# Reviewing a nanobody against a sigma-70 region 2 domain

A helical phenylalanine, set between a leucine and a glutamate on the same side of its helix, marks this site on an RNA polymerase sigma-70 region 2 domain-containing protein from Micrococcales. The binder was a 120-residue nanobody. All structures and binding effects here were computed, and none has been tested experimentally.

Target sequence: MSTDNEIIERSRESPGAFAEVFDRHARTVHRYAARRLDAGVADDVMSETFLVAFERRTAFDGSANALPWLLGIATNLIKKHAPLEARAWKGNFQC

Starting nanobody: QVQLVESGGGLVQAGGSLRLSCAASGSISSIDAMGWYRQAPGKQREVVATSLGAGLTLYADSVKGRFTISRDNDKNTVDLQMNNLKPEDTADYYCRAEVASRSSGDQSYWGQGTQVTVSS

Predicted complex (target, then binder):
Amino acid sequence: MSTDNEIIERSRESPGAFAEVFDRHARTVHRYAARRLDAGVADDVMSETFLVAFERRTAFDGSANALPWLLGIATNLIKKHAPLEARAWKGNFQC
Amino acid sequence: QVQLVESGGGLVQAGGSLRLSCAASGSISSIDAMGWYRQAPGKQREVVATSLGAGLTLYADSVKGRFTISRDNDKNTVDLQMNNLKPEDTADYYCRAEVASRSSGDQSYWGQGTQVTVSS
Repeated sequence: MSTDNEIIERSRESPGAFAEVFDRHARTVHRYAARRLDAGVADDVMSETFLVAFERRTAFDGSANALPWLLGIATNLIKKHAPLEARAWKGNFQC
Repeated sequence: QVQLVESGGGLVQAGGSLRLSCAASGSISSIDAMGWYRQAPGKQREVVATSLGAGLTLYADSVKGRFTISRDNDKNTVDLQMNNLKPEDTADYYCRAEVASRSSGDQSYWGQGTQVTVSS
């Protein structure tokens, strides 16, 4: 089984190979976003996480596991959304 | 050695729809990924959607659910169906094709762009 680094390096020559990174990690990235956002928004964040990762694949640091990198991207995207958790908490009168 | 020609841009009212099309010609057998990008005045070019192997399509979160990328390998086209358009979708839209190559350099080709204007 190829490491994530091996797949991402191959995707520099064969861009379509990047789909294997998606297949490995999409569910985990989605669950990460869904803990913080509504399910529909979480799906959008998951999709854009992999789009950003694909665009930046030449800057990947060579780690055998790409998940921390993907979750870093997802975290930045989550921050750009208005936090639904914060909006839901505005009905809560406790600090 | 790949040429890309976009079409389908224009002026449309907010809430409306447009379909962009990108036709590829030349050494097209090496095309491995195709996508749509956009650039609004004064902003950096951003990826909108990409079509990768195995039927995988990925979208920017600002367009997901409204835009659909589709690829026709028989016609060598990639289309972008844009529904429920908003003024912030106003931009020049560019088609990009990335080719499989042994070189690690820039292996992509770009179309000339087609302008989309969404009026409120």

Numbering runs sequentially along each chain, without an antibody scheme. In the starting model, the nanobody's CDR2 leucines covered the target's Phe18, Ala19, Phe22, Phe50, Leu51 and Phe54. Framework residues met an acidic stretch from target Asp43 to Glu55, while CDR1 and CDR3 lay along target Arg12 to Gly16. Each round mutated the reference, meaning the leading design at that point, and was judged against it.

## 1. D106A

D106A, in CDR3, was predicted to improve binding. The aspartate had made no lasting contact, whereas alanine rested against target Pro15 and formed a backbone-to-backbone hydrogen bond with target Arg12. A small nonpolar side chain probably suited the proline ring and let the backbones approach. Although binder Glu98 lost contact with target Phe54, this became the reference.

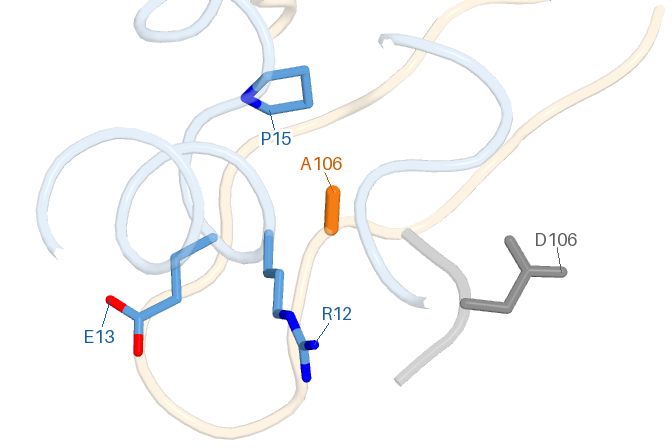
D106A near target Arg12, Glu13 and Pro15, with the old side chain gray, the new one orange and target residues blue. These views use one predicted model apiece and draw its polar contacts as dashes; the discussion ignores those that don't recur across predictions.

## 2. T50Y + G53R + R102K

T50Y + G53R + R102K was predicted to bind far worse. In CDR2, position 50 traded target Phe54 for Pro15, and Arg53, replacing a glycine that had only grazed the target, reached Ala19 and formed a salt bridge with Asp23. CDR3 position 102 lost its faint contact with target Glu13. The added CDR2 bulk may have outweighed the salt bridge, but no mutation was isolated.

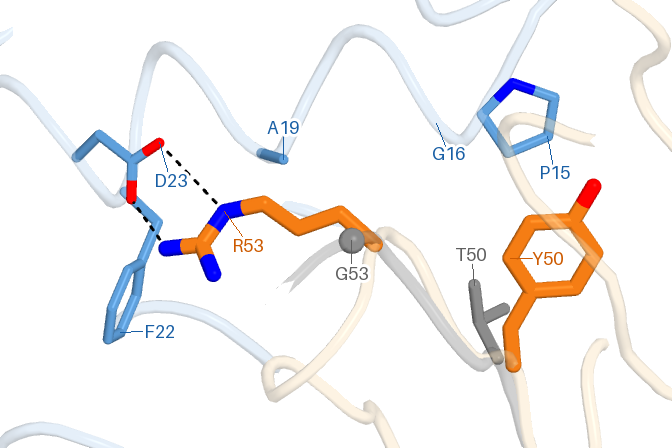
T50Y and G53R with target Pro15, Gly16, Ala19, Phe22 and Asp23.

## 3. D32W + L58V + R102Y

For D32W + L58V + R102Y, binding was predicted to be severely impaired, and the complex could not be modeled reliably. In the reference, CDR1 Asp32 had hydrogen-bonded to target Ser14 and the Gly16 backbone, CDR2 Leu58 had covered target Phe22, Phe50 and Leu51, and Arg102 had just brushed target Glu13. Tryptophan cannot accept hydrogen bonds as aspartate does, and valine has less reach than leucine, so either could have contributed.

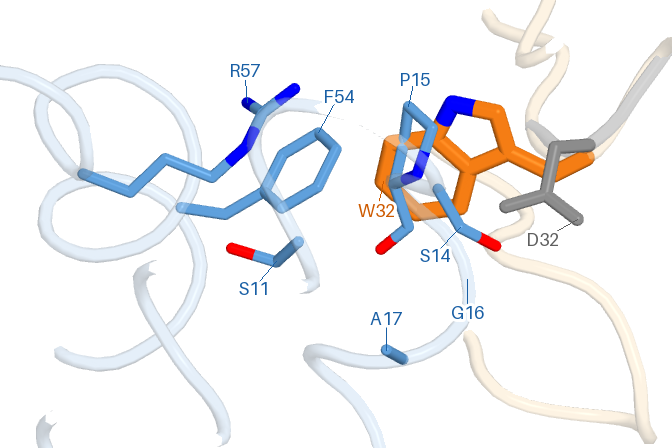
D32W overlaid on the reference pose near target Ser14, Pro15 and Gly16.

## 4. A106N

A106N was predicted to impair binding sharply. Asparagine lost both the backbone bond to target Arg12 and the contact with Pro15. Binder Glu98 regained target Phe54 but also approached the like-charged Glu55. The resemblance to the original aspartate suggested that this position fits alanine better than a larger polar group.

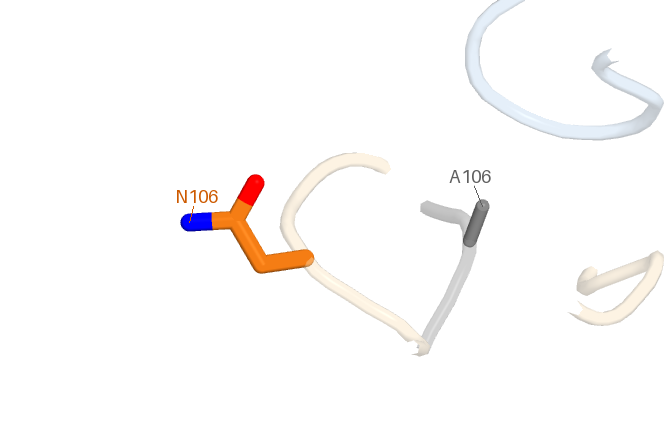
A106N, with no target residue close enough to be drawn.

## 5. A54S

With A54S in CDR2, the nanobody was predicted to bind better. Alanine had not engaged the target, and serine only grazed target Ala19, but binder Leu52 now lay against Ala19 too. The benefit may have been indirect, with the loop settling more snugly on the helix. The mutation was carried forward.

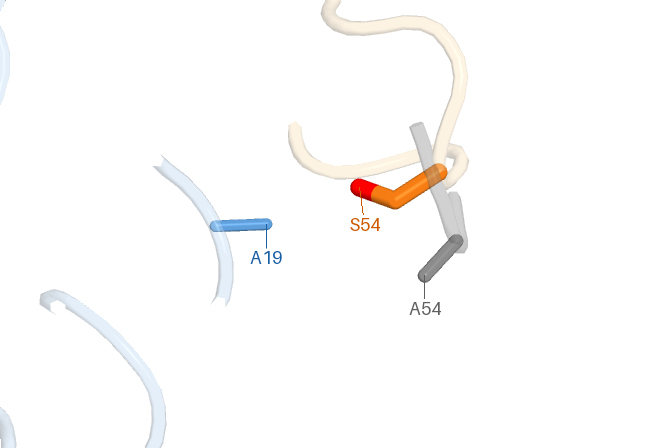
A54S beside target Ala19.

## 6. S101R

S101R, in CDR3, left predicted binding essentially unchanged. Serine and arginine made the same backbone-to-backbone hydrogen bond with target Glu13, an interaction that needs no particular side chain. Binder Ser103 gained a backbone bond to Glu13, but the reference stood.

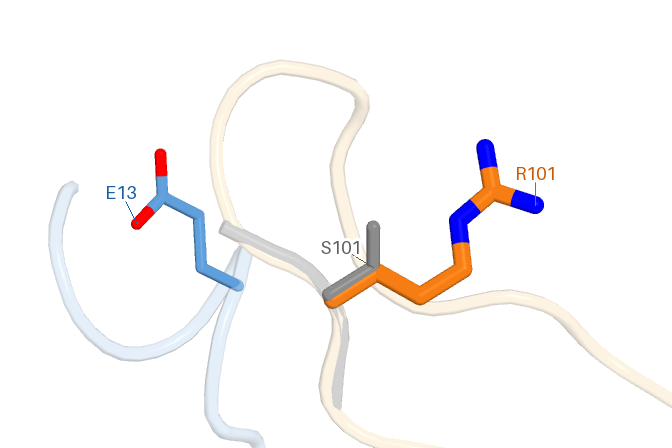
S101R beside target Glu13.

## 7. S103G

S103G made no appreciable difference to predicted binding. Where this CDR3 serine had lacked a stable contact, glycine hydrogen-bonded through its backbone to target Glu13. Such a bond may gain little when it replaces one to water, and the mutation was not kept at this stage.

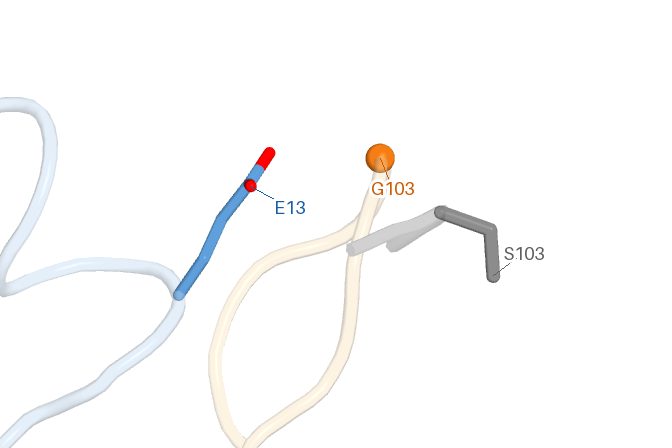
S103G beside target Glu13.

## 8. S104R

The S104R variant was predicted to bind about as well as the reference, which stayed in place. Neither side chain at this CDR3 position engaged the target consistently, so the added charge apparently had no partner.

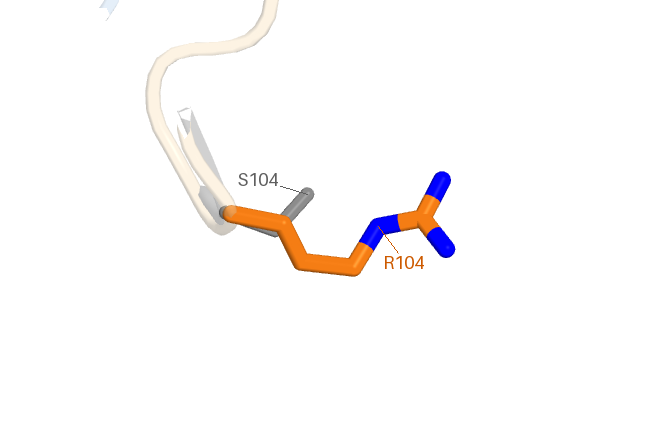
S104R, with no target residue within drawing range.

## 9. S54K + A100W + S101N

S54K + A100W + S101N was predicted to bind much worse, with no dependable binding geometry. Previously, Ser54 had skimmed target Ala19, CDR3 Ala100 had lain lightly along target Glu13 to Pro15, and Ser101 had bonded to the Glu13 backbone. Lysine or tryptophan could have crowded those close approaches, though the mutations could not be judged separately.

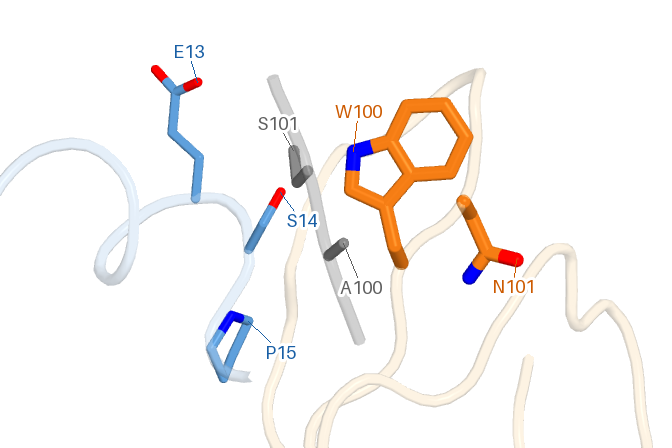
A100W and S101N overlaid on the reference pose near target Glu13, Ser14 and Pro15.

## 10. D32L + L56F + A100V

A large loss of binding was predicted for D32L + L56F + A100V, and the nanobody adopted a different pose. Position 32 left target Pro15 and Gly16 for His30, Asp43 and Met46. CDR2 position 56 moved from target Ala19 and Phe22 to Phe50, Leu51 and Phe54, while Val100 met target His30. Losing the Asp32 hydrogen bond may have loosened the original arrangement, but the shift belonged to the combination.

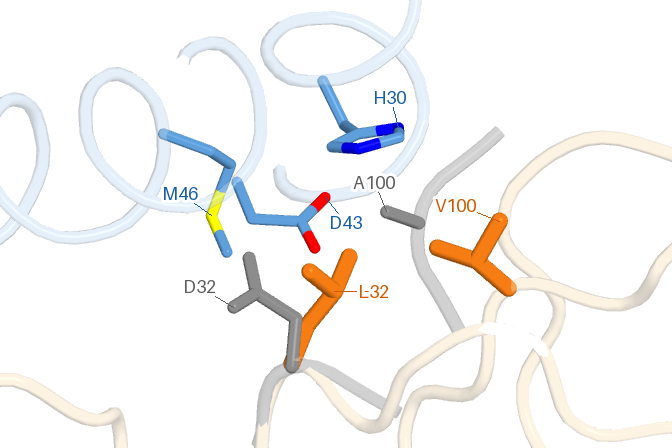
D32L and A100V with target His30, Asp43 and Met46.

## 11. L56Q

L56Q was predicted to impair binding greatly. Leucine had bridged target Ala19 and Phe22, while glutamine retained only Phe22. Binder Lys64 also lost its salt bridge to target Asp44. A polar amide was probably a poor substitute for leucine's fit on this hydrophobic surface.

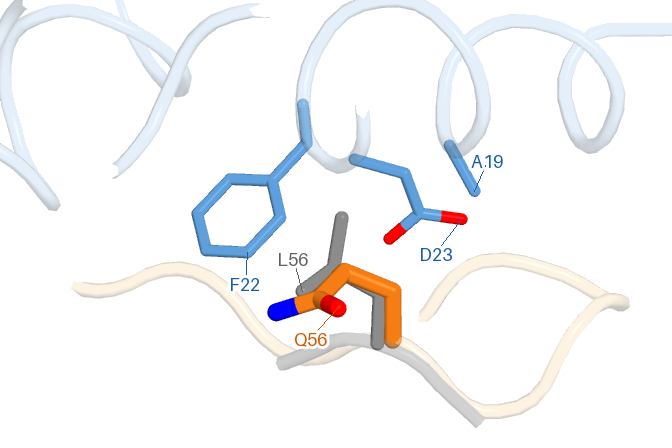
L56Q near target Ala19, Phe22 and Asp23.

## 12. G105K

G105K, in CDR3, was predicted to be roughly neutral for binding and was set aside. Glycine had lightly touched target Arg12 and Glu13, and lysine kept only the glancing contact with Arg12. There seemed to be room for a side chain, though this one formed no salt bridge.

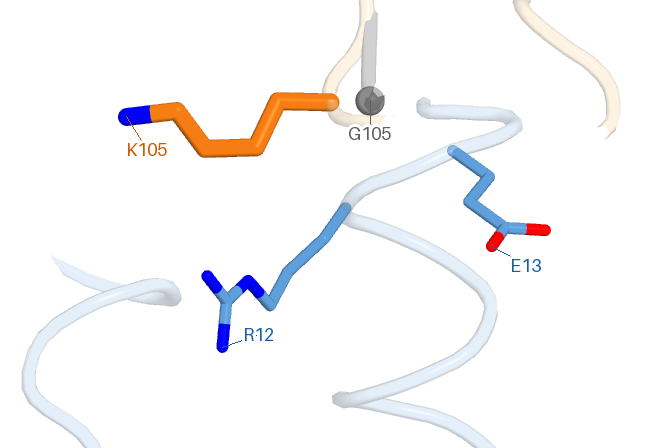
G105K near target Arg12 and Glu13.

## 13. S103G + S104R + G105D

Together, S103G + S104R + G105D were predicted to improve binding. Gly103 again bonded to target Glu13, which Arg104 now grazed. Asp105 lay against target Arg12 and formed a salt bridge with it, where glycine had made only slight contact. Because the first two mutations had each been neutral alone, this charge pairing was the likeliest explanation, although G105D was never tested by itself. All three entered the reference.

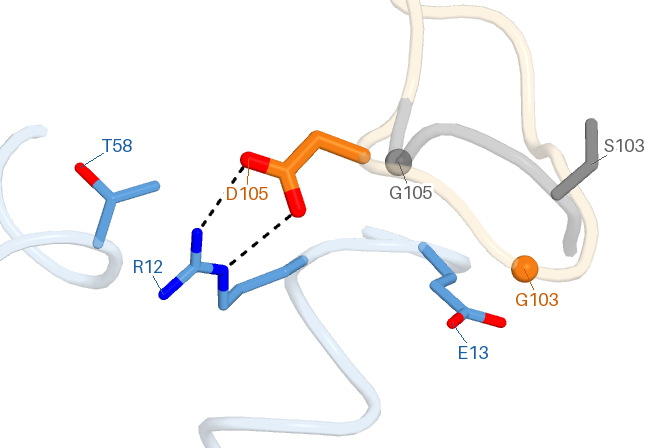
G105D and S103G with target Arg12, Glu13 and Thr58.

## 14. G53T

Predicted binding held steady with G53T, which was not adopted. Threonine, like glycine, only skimmed target Gly16, and binder Asp32 gained contact with target Ser14. This CDR2 position evidently had room for a modest side chain.

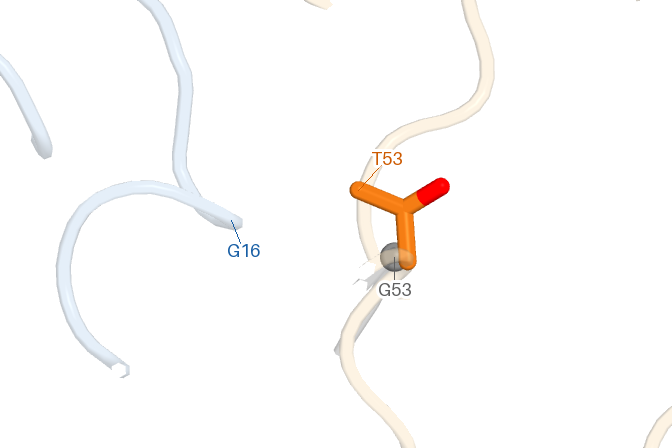
G53T beside target Gly16.

## 15. L52V

The L52V variant was predicted to bind much like the reference and was not retained. Valine kept target Phe54 but exchanged Phe18 and Ala19 for Gly16. Binder Thr50 also reached Phe54, perhaps compensating for the shorter side chain.

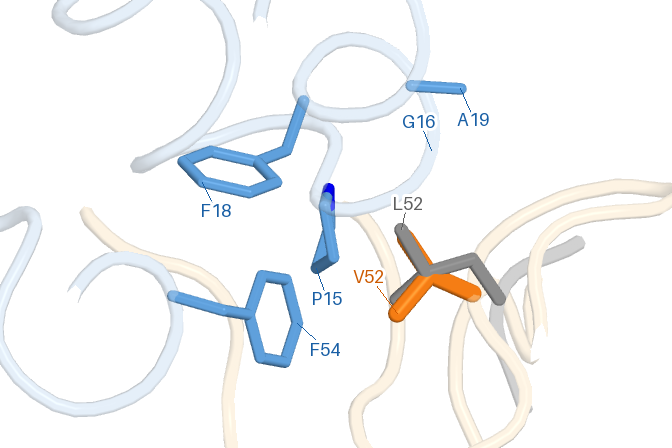
L52V among target Pro15, Gly16, Phe18, Ala19 and Phe54.

## 16. L58K

L58K was predicted to bind far worse, and no trustworthy complex emerged. Leucine had sat against target Phe22, Phe50 and Leu51. Lysine in its place would bring a charge into that nonpolar cluster, probably at a steep cost in lost hydration.

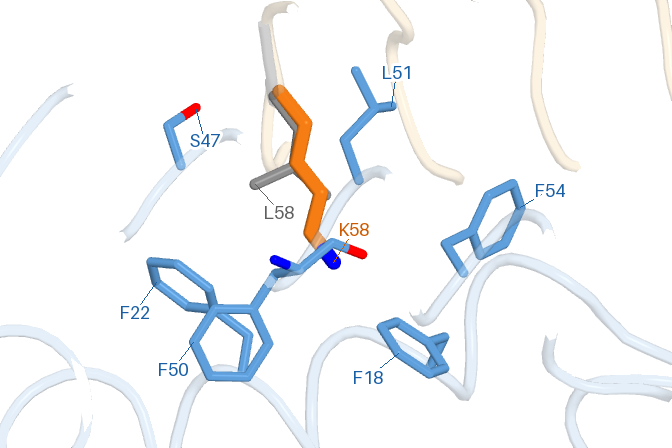
L58K overlaid on the reference pose near target Phe22, Phe50, Leu51 and Phe54.

## 17. S101N

S101N had little effect on predicted binding, so the reference remained. The backbone bond to target Glu13 persisted, and binder Lys64 gained contact with target Asp43. This tolerance suggested that the other two mutations were behind the loss in round 9, although the reference had since changed.

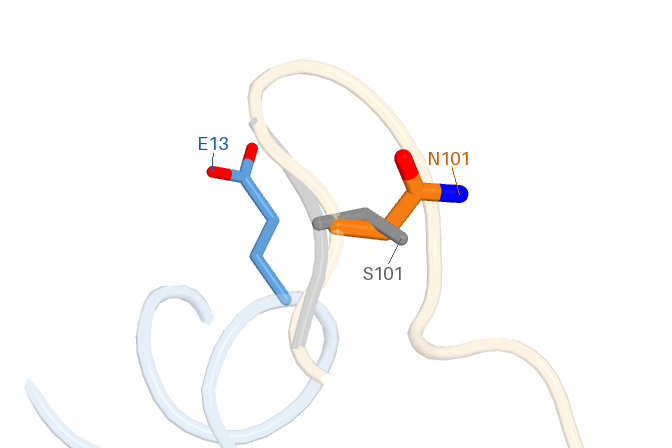
S101N beside target Glu13.

## 18. L56F

On its own, L56F was predicted to bind worse. Phenylalanine touched target Ala19 and Phe22 just as leucine had, while binder Ala33 gained target Pro15 and binder Thr50 gained target Phe54. These contacts did not explain the decline, though a rigid ring may have fitted less well than leucine's branched chain.

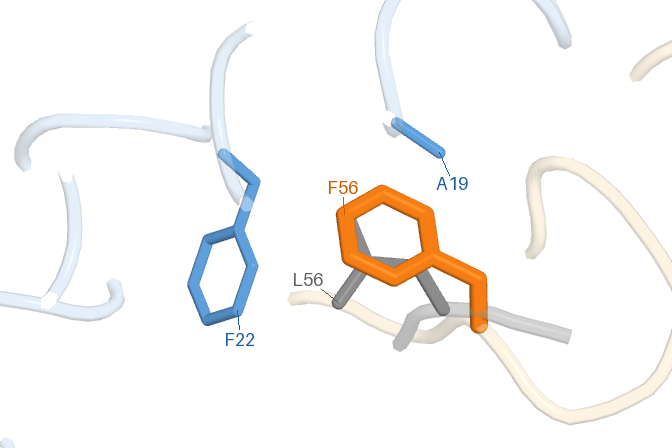
L56F beside target Ala19 and Phe22.

## The resulting design

The best design was the round 13 reference, carrying A54S + S103G + S104R + G105D + D106A. It was predicted to bind far better than the starting nanobody, and its interface was modeled with confidence.

Final nanobody: QVQLVESGGGLVQAGGSLRLSCAASGSISSIDAMGWYRQAPGKQREVVATSLGSGLTLYADSVKGRFTISRDNDKNTVDLQMNNLKPEDTADYYCRAEVASRGRDAQSYWGQGTQVTVSS

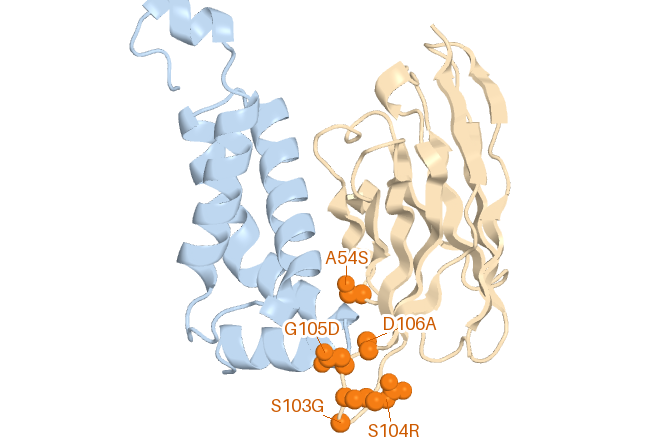
The final complex, with the target pale blue, the binder pale orange and side chains that differ from the start as orange spheres.

## What the predictions favor

The predictions favored aliphatic CDR2 side chains over the target's hydrophobic patch: Leu58 on Phe22, Phe50 and Leu51, Leu56 on Ala19 and Phe22, and leucine or valine at 52 on Phe54. Nearby, serine was preferred to alanine at binder position 54.

Along target Arg12 to Pro15, they favored backbone hydrogen bonds from CDR3, alanine at 106 and probably an acid at 105 to pair with Arg12. Binder positions 101, 103 and 104 tolerated the single substitutions tried.

The final model also retained polar links from binder Asp32 to target Gly16, Lys64 to target Asp43 and Asp44, Tyr37 and Arg96 to target Glu55, and Glu98 to target Arg57. None was mutated alone, so their individual value remained uncertain.

The predictions argued against lysine at binder position 58, glutamine or phenylalanine at 56, and aspartate or asparagine at 106. Larger side chains at 32, 50 and 100 also warrant caution, although they appeared only in combinations.